User: The target is an ASCH domain-containing protein.

Target sequence: MNKKIEQYKNTFLKATNRSLETDVESFSFGDTAEMADELGKLVLQGEKTGTSSGYDLYAEDEVKPYTGQFSIVLDSEETPICVIENINVETIPFNKITEEHARKEGEGDLSLAYWRQAHLDFFPKYYKKELGIEFSEDHRIIYEEFKVVFT

Starting minibinder: MTPAVRAALREAAEVMPGDYGQKHLRRYKREAEANPDDEEVQEELERDMQELIKRFRKALRRGDFR

Predicted starting complex, target first:
Amino acid sequence: MNKKIEQYKNTFLKATNRSLETDVESFSFGDTAEMADELGKLVLQGEKTGTSSGYDLYAEDEVKPYTGQFSIVLDSEETPICVIENINVETIPFNKITEEHARKEGEGDLSLAYWRQAHLDFFPKYYKKELGIEFSEDHRIIYEEFKVVFT
Amino acid sequence: MTPAVRAALREAAEVMPGDYGQKHLRRYKREAEANPDDEEVQEELERDMQELIKRFRKALRRGDFR
Repeated sequence: MNKKIEQYKNTFLKATNRSLETDVESFSFGDTAEMADELGKLVLQGEKTGTSSGYDLYAEDEVKPYTGQFSIVLDSEETPICVIENINVETIPFNKITEEHARKEGEGDLSLAYWRQAHLDFFPKYYKKELGIEFSEDHRIIYEEFKVVFT
Repeated sequence: MTPAVRAALREAAEVMPGDYGQKHLRRYKREAEANPDDEEVQEELERDMQELIKRFRKALRRGDFR
């Protein structure tokens, strides 16, 4: 099933003269097939170069996103679109996310207001469900900035 | 279908309910049911589903939708 992901990973690593043991993750953006395809296209086109996640949603001993990390971006069919490399990773309180951060995420009208509303529509319910806590605007966001390094 | 594959299907459905999760689960379930006694296929499916579950959790941490 995931042989096409593993084959794509190995093709990338061989083409870039890296060990086949190099850590490469895979994922799709969004929680619908439509969003996975749309956001993946924005990444491939260079219009989406950032993504945010809730810091507290990672387990304490889980490896969190880091600079230099490679990820295979997948479409809604688990088909590789491209490889991205994290070029900057910041941990920032939610209320300190800037207009520049929001613009790089490539969503909606690219505004901070849109970004805040989208995440405030999602995080409070999800933090309560997964962690049993109320989301606060001083909770930390892991912000990843990345570039496409292989297609 | 092995107990491990059945458990992974249940976990994946809990993590990403709705149409997107079900789309992936139908594919995995179909292959598992087509190869019920093939230990290599069942083990591959379990590994692939554990990776899918990780990807679902990462997607939900981001709120990259809407």

Model: All structures and outcomes here are computed predictions, untested by experiment.

User: What do R55->E in the binder's helix 3 and R66->V in its tail do?

Model: They are predicted to be strongly deleterious. R55 lies against the target's S26, F27 and L74 and forms a salt bridge with E78. Glutamate hydrogen-bonds to S26 but puts like charges together at E78, a plausible cost. V66 also leaves the target's A118 and F122 for E38 and L39. The starting design remains the running best.

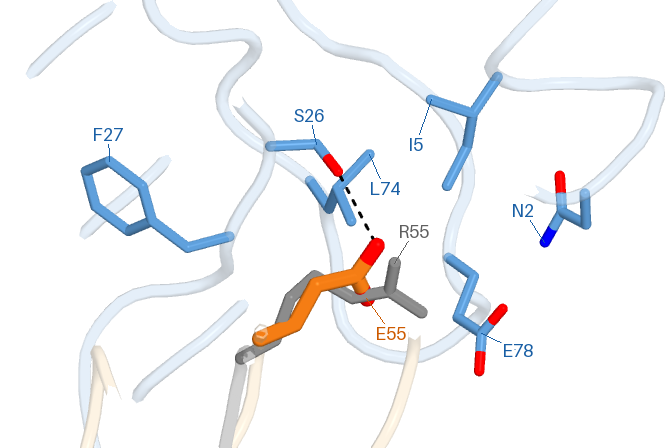
R55->E near target S26, F27 and E78, with the old side chain gray, the new one orange and target residues blue. Each close-up shows one of several predicted models, with close polar atoms joined by dashes; the text counts only contacts that most of the models share.

User: What about L52->M and L60->Q, both in helix 3?

Model: This mutant is predicted to be deleterious. M52 makes fuller contact with the target's E78. Q60 still meets the target's Y126, but a polar amide may suit that ring less well than leucine does.

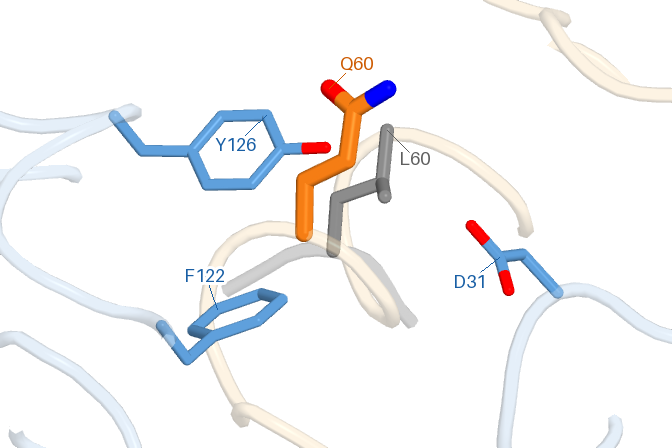
L60->Q near target F122 and Y126.

User: And D48->N in helix 3 with F65->M in the tail?

Model: The pair is predicted to be deleterious. N48 loses the aspartate's hydrogen bonds to the target's N2. M65 keeps the phenylalanine's contacts with target D31 and F122 and adds G30, but has no ring to set against F122. Either change could be responsible.

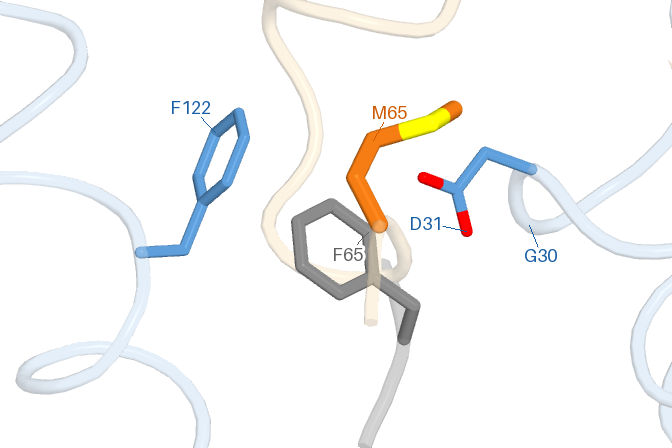
F65->M near target G30, D31 and F122, with the old binder laid onto the new pose.

User: How do Y20->W and R27->E in helix 2 fare?

Model: Together they are predicted to be deleterious. W20 stays on the target's D31–A33 stretch, trading a hydrogen bond to S28 for one to the S76 backbone. E27 loses arginine's salt bridge to target E78, and the binder's K23 loses its own to E77. Negative charge probably suits this acidic loop poorly.

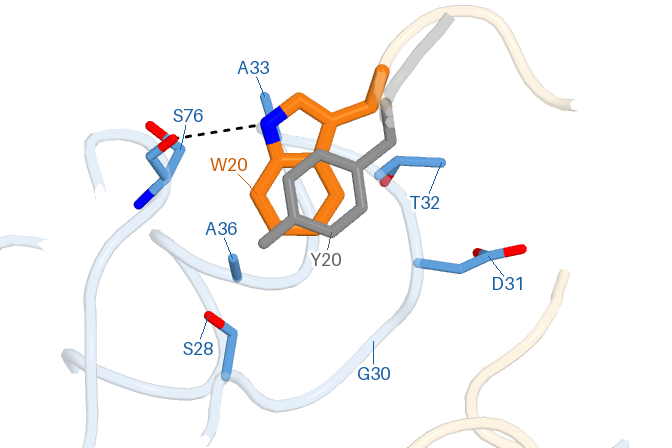
Y20->W near target S28, D31, A33 and S76.

User: What if R55->E comes with K58->I, also in helix 3?

Model: That is predicted to be deleterious. E55 again faces the like charge of target E78, while I58 exchanges a salt bridge with E25 for nonpolar contact with F27. Losing two charge pairs is a likely explanation.

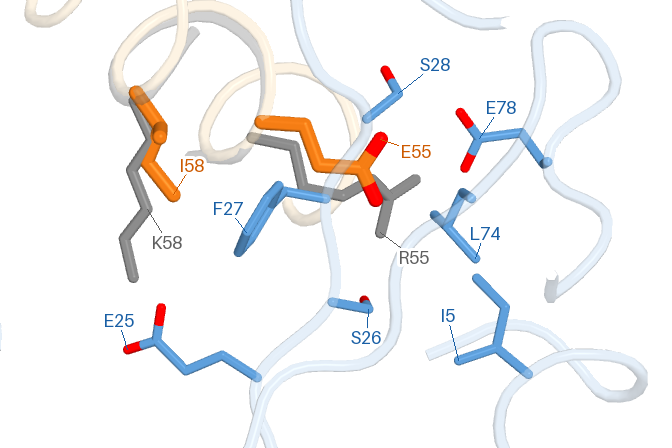
R55->E and K58->I near target E25, F27 and E78.

User: What about Y28->F in helix 2 and R61->W in helix 3?

Model: The effect is predicted to be strongly deleterious. The complex cannot be placed reliably, so the new contacts are unknown. Phenylalanine lacks the hydroxyl that bonds to target E78, and tryptophan cannot replace R61's salt bridge to target E62.

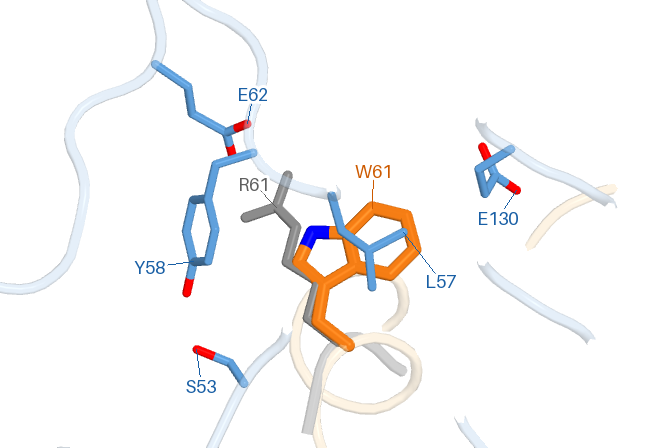
R61->W near target L57, Y58 and E62.

User: And H24->L with R27->K in helix 2?

Model: This mutant is predicted to be beneficial and becomes the running best. Like histidine, L24 rests against target E78. K27 keeps the positive charge but only grazes E77 and E78, while the binder's E51 gains a hydrogen bond to the target's M1 backbone. These contacts do not clearly explain the gain.

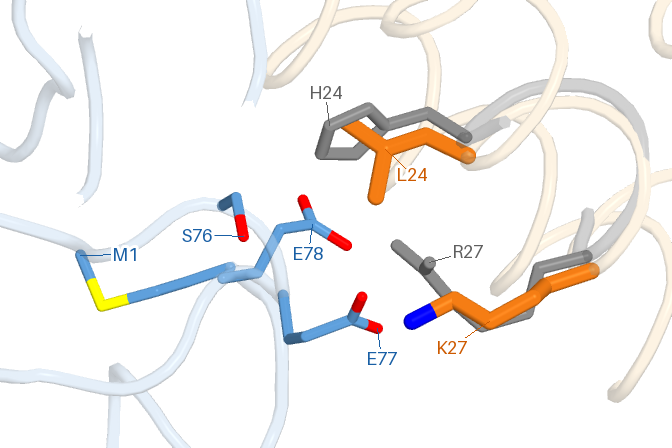
R27->K and H24->L near target M1, E77 and E78.

User: What happens with K27->R in helix 2 and D64->Q in the tail?

Model: The combination is predicted to be strongly deleterious, even though R27 forms salt bridges with target E77 and E78. D64 had a salt bridge to target K48 and a hydrogen bond to T51, albeit close to the acidic E105 and E107. Q64 loses both and just brushes F29, which may be the cost.

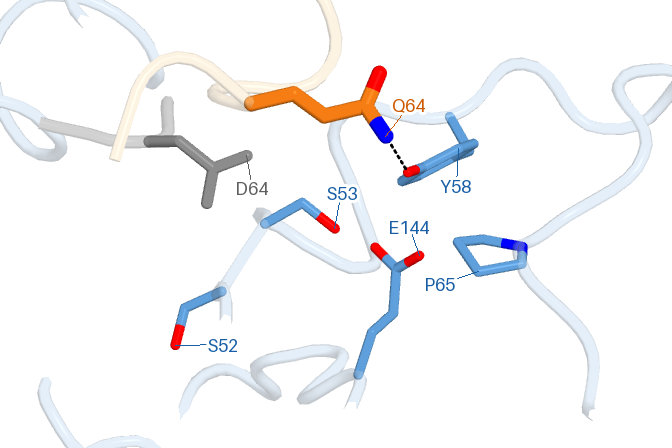
D64->Q with target S52, S53 and E144, the old binder laid onto the new pose.

User: How about Y20->E in helix 2 and E51->W in helix 3?

Model: They are predicted to be strongly deleterious, leaving no dependable binding mode. Glutamate replaces a ring lying on target T32, A33 and S76 with a charge near acidic residues. Tryptophan adds bulk where E51 bonded to the backbone of target M1 and N2. Either could be disruptive.

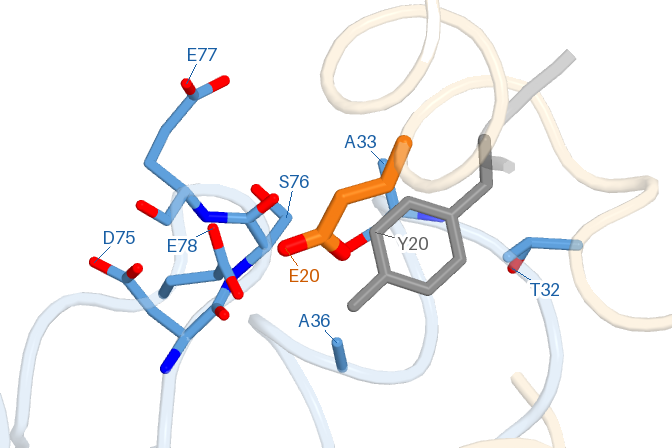
Y20->E near target T32, A33 and S76, with the mutant laid onto the earlier design's pose.

User: And K27->N in helix 2 with R55->P in helix 3?

Model: This is predicted to be strongly deleterious, and the binder's position becomes uncertain. Both mutations remove positive charge near target E78, and proline may also distort helix 3.

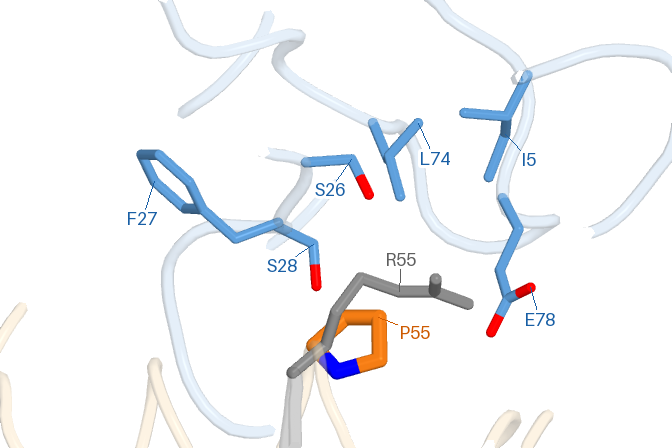
R55->P near target S26, F27, L74 and E78.

User: What does A59->I in helix 3 do alongside D64->Q?

Model: The pair is predicted to be beneficial and is carried into the running best. Alanine hardly reached the target, whereas the larger I59 lies against its G30 and D31. Q64 now hydrogen-bonds to the target's G30 backbone and to E107, where aspartate faced a like charge. Since D64->Q fared poorly alongside K27->R, its value may depend on the accompanying residues.

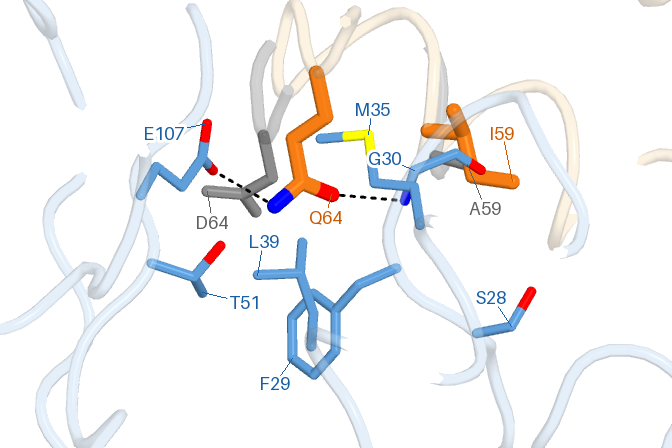
D64->Q and A59->I near target F29, G30, M35 and E107.

User: What about L52->A and I59->Q in helix 3?

Model: This mutant is predicted to be strongly deleterious. Position 52 stays marginal to the interface. Q59 gives up contact with target G30 and D31 for a hydrogen bond to the S28 backbone, and the binder shifts. A nonpolar side chain may seat it better here.

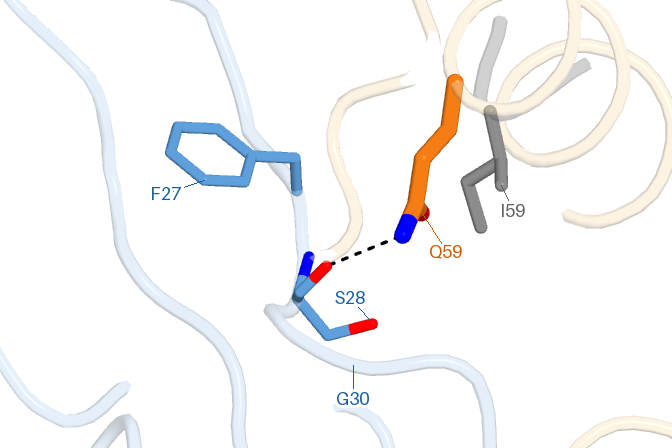
I59->Q near target F27, S28 and G30, with the old binder laid onto the new pose.

User: And K27->E in helix 2 with F65->S in the tail?

Model: These mutations are predicted to be strongly deleterious. In the running best, K27 pairs with target E78, and glutamate breaks that link. The small S65 gains a backbone hydrogen bond to target E107 but no longer covers D31 and F122.

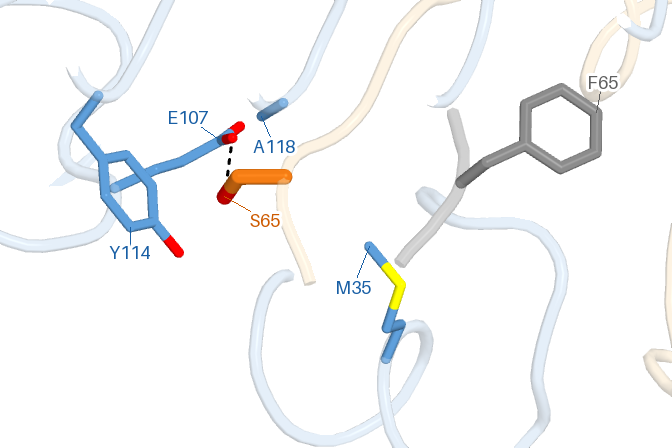
F65->S near target M35, E107 and A118, with the old binder laid onto the new pose.

User: How do R61->Y and R62->L in helix 3 turn out?

Model: They are predicted to be strongly deleterious. Y61 stays against target L57 and Y58, but its link to E62 is now a hydrogen bond instead of a salt bridge. L62 still meets target F27 and F29 but loses the hydrogen bonds to S28 and H119. Nonpolar contact alone seems insufficient here.

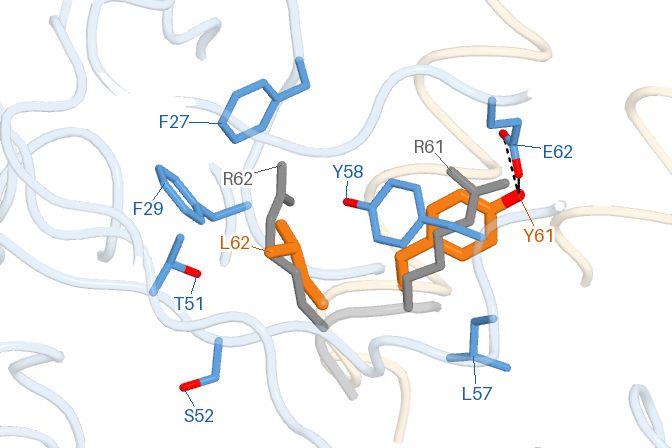
R61->Y and R62->L near target F27, F29, Y58 and E62.

User: What about Y20->L in helix 2 and E51->D in helix 3?

Model: This mutant is predicted to be beneficial and takes over as the running best. L20 keeps tyrosine's contacts with target D31, T32 and S76, and binder residues 19 and 20 both gain backbone hydrogen bonds to D31. The smaller side chain may let the backbones approach. D51 also touches target M1, whereas E51 no longer had a steady partner, so either mutation may contribute.

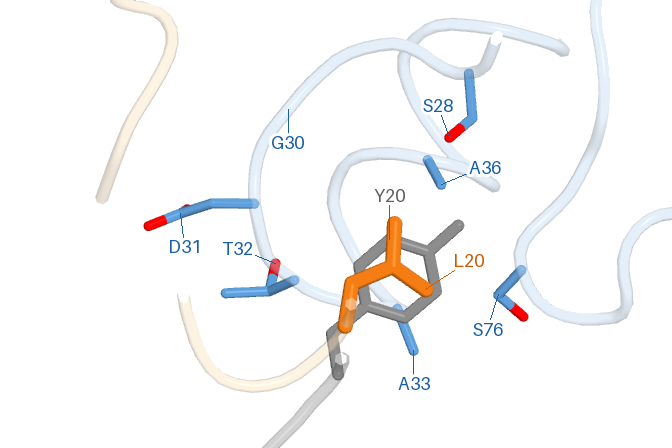
Y20->L near target D31, T32 and S76.

User: And M16->P, in the loop before helix 2, with F65->V in the tail?

Model: The result is predicted to be deleterious. Neither residue at 16 contacts the target consistently. V65 keeps target F122 but loses D31, perhaps for lack of reach, though proline could also affect the binder's own loop.

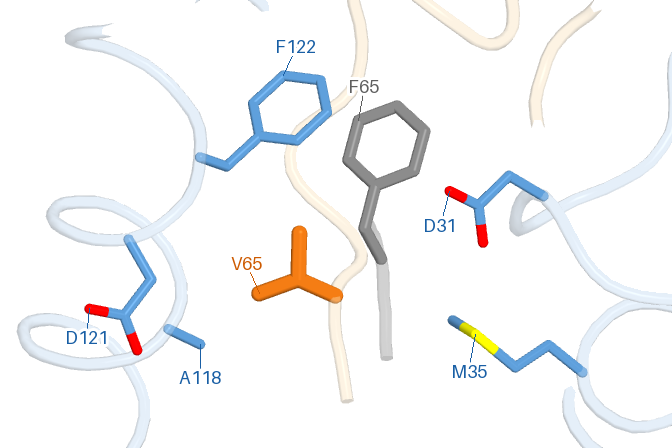
F65->V near target D31 and F122.

User: What do R55->T in helix 3 and R66->Y in the tail do?

Model: They are predicted to be strongly deleterious. The short T55 bonds to the target's S26 backbone but loses L74 and the E78 salt bridge. Y66 keeps arginine's contact with target M35 and adds a backbone hydrogen bond to Y114. Position 55 seems the likelier cause, as every mutant replacing that arginine fares worse.

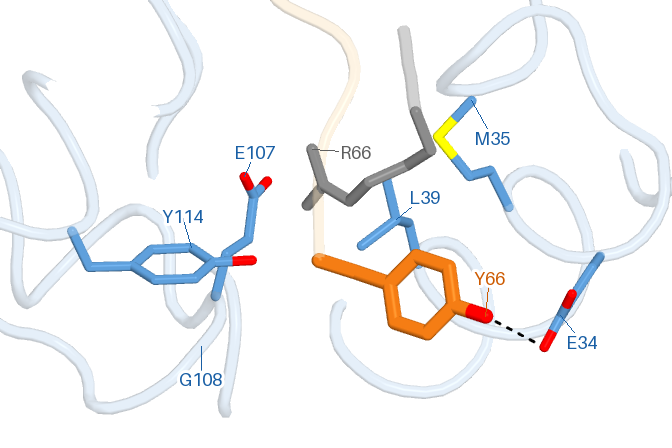
R66->Y near target M35 and Y114, with the old binder laid onto the new pose.

User: Which design is best overall, and what does this target want?

Model: The best carries Y20->L, H24->L, R27->K, E51->D, A59->I and D64->Q. It is predicted to be far better than the start, with a confidently modelled interface.

Final sequence: MTPAVRAALREAAEVMPGDLGQKLLRKYKREAEANPDDEEVQEELERDMQDLIKRFRKILRRGQFR

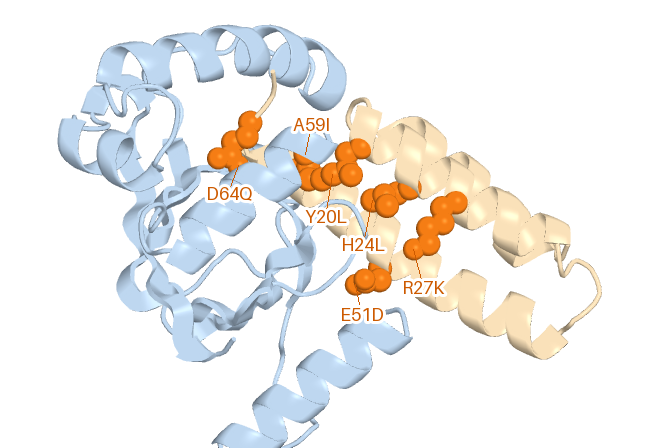
The final complex, with the target pale blue, the binder pale orange and side chains that differ from the start as orange spheres.

Because the mutations come in pairs, preferences at single positions are inferences. The predictions favor positive side chains facing the target's glutamates: binder K23 at E77, K27 and R55 at E78, K58 at E25, R61 at E62 and R62 at E144. Long arginines at 55, 61 and 62 also lie against the target's aromatic rings.

Around target D31, they favor leucine at binder position 20, isoleucine at 59 and a neutral glutamine at 64 that can bond to E107. Binder L60 and F65 supply nonpolar contact with target Y126 and F122. Binder L24 and Y28 sit against target E78, and D48 and D51 meet the target's N-terminus.

The predictions argue against acidic residues at binder positions 20, 27 and 55, proline in helix 3, glutamine at 59 or 60, and smaller or nonaromatic replacements for F65.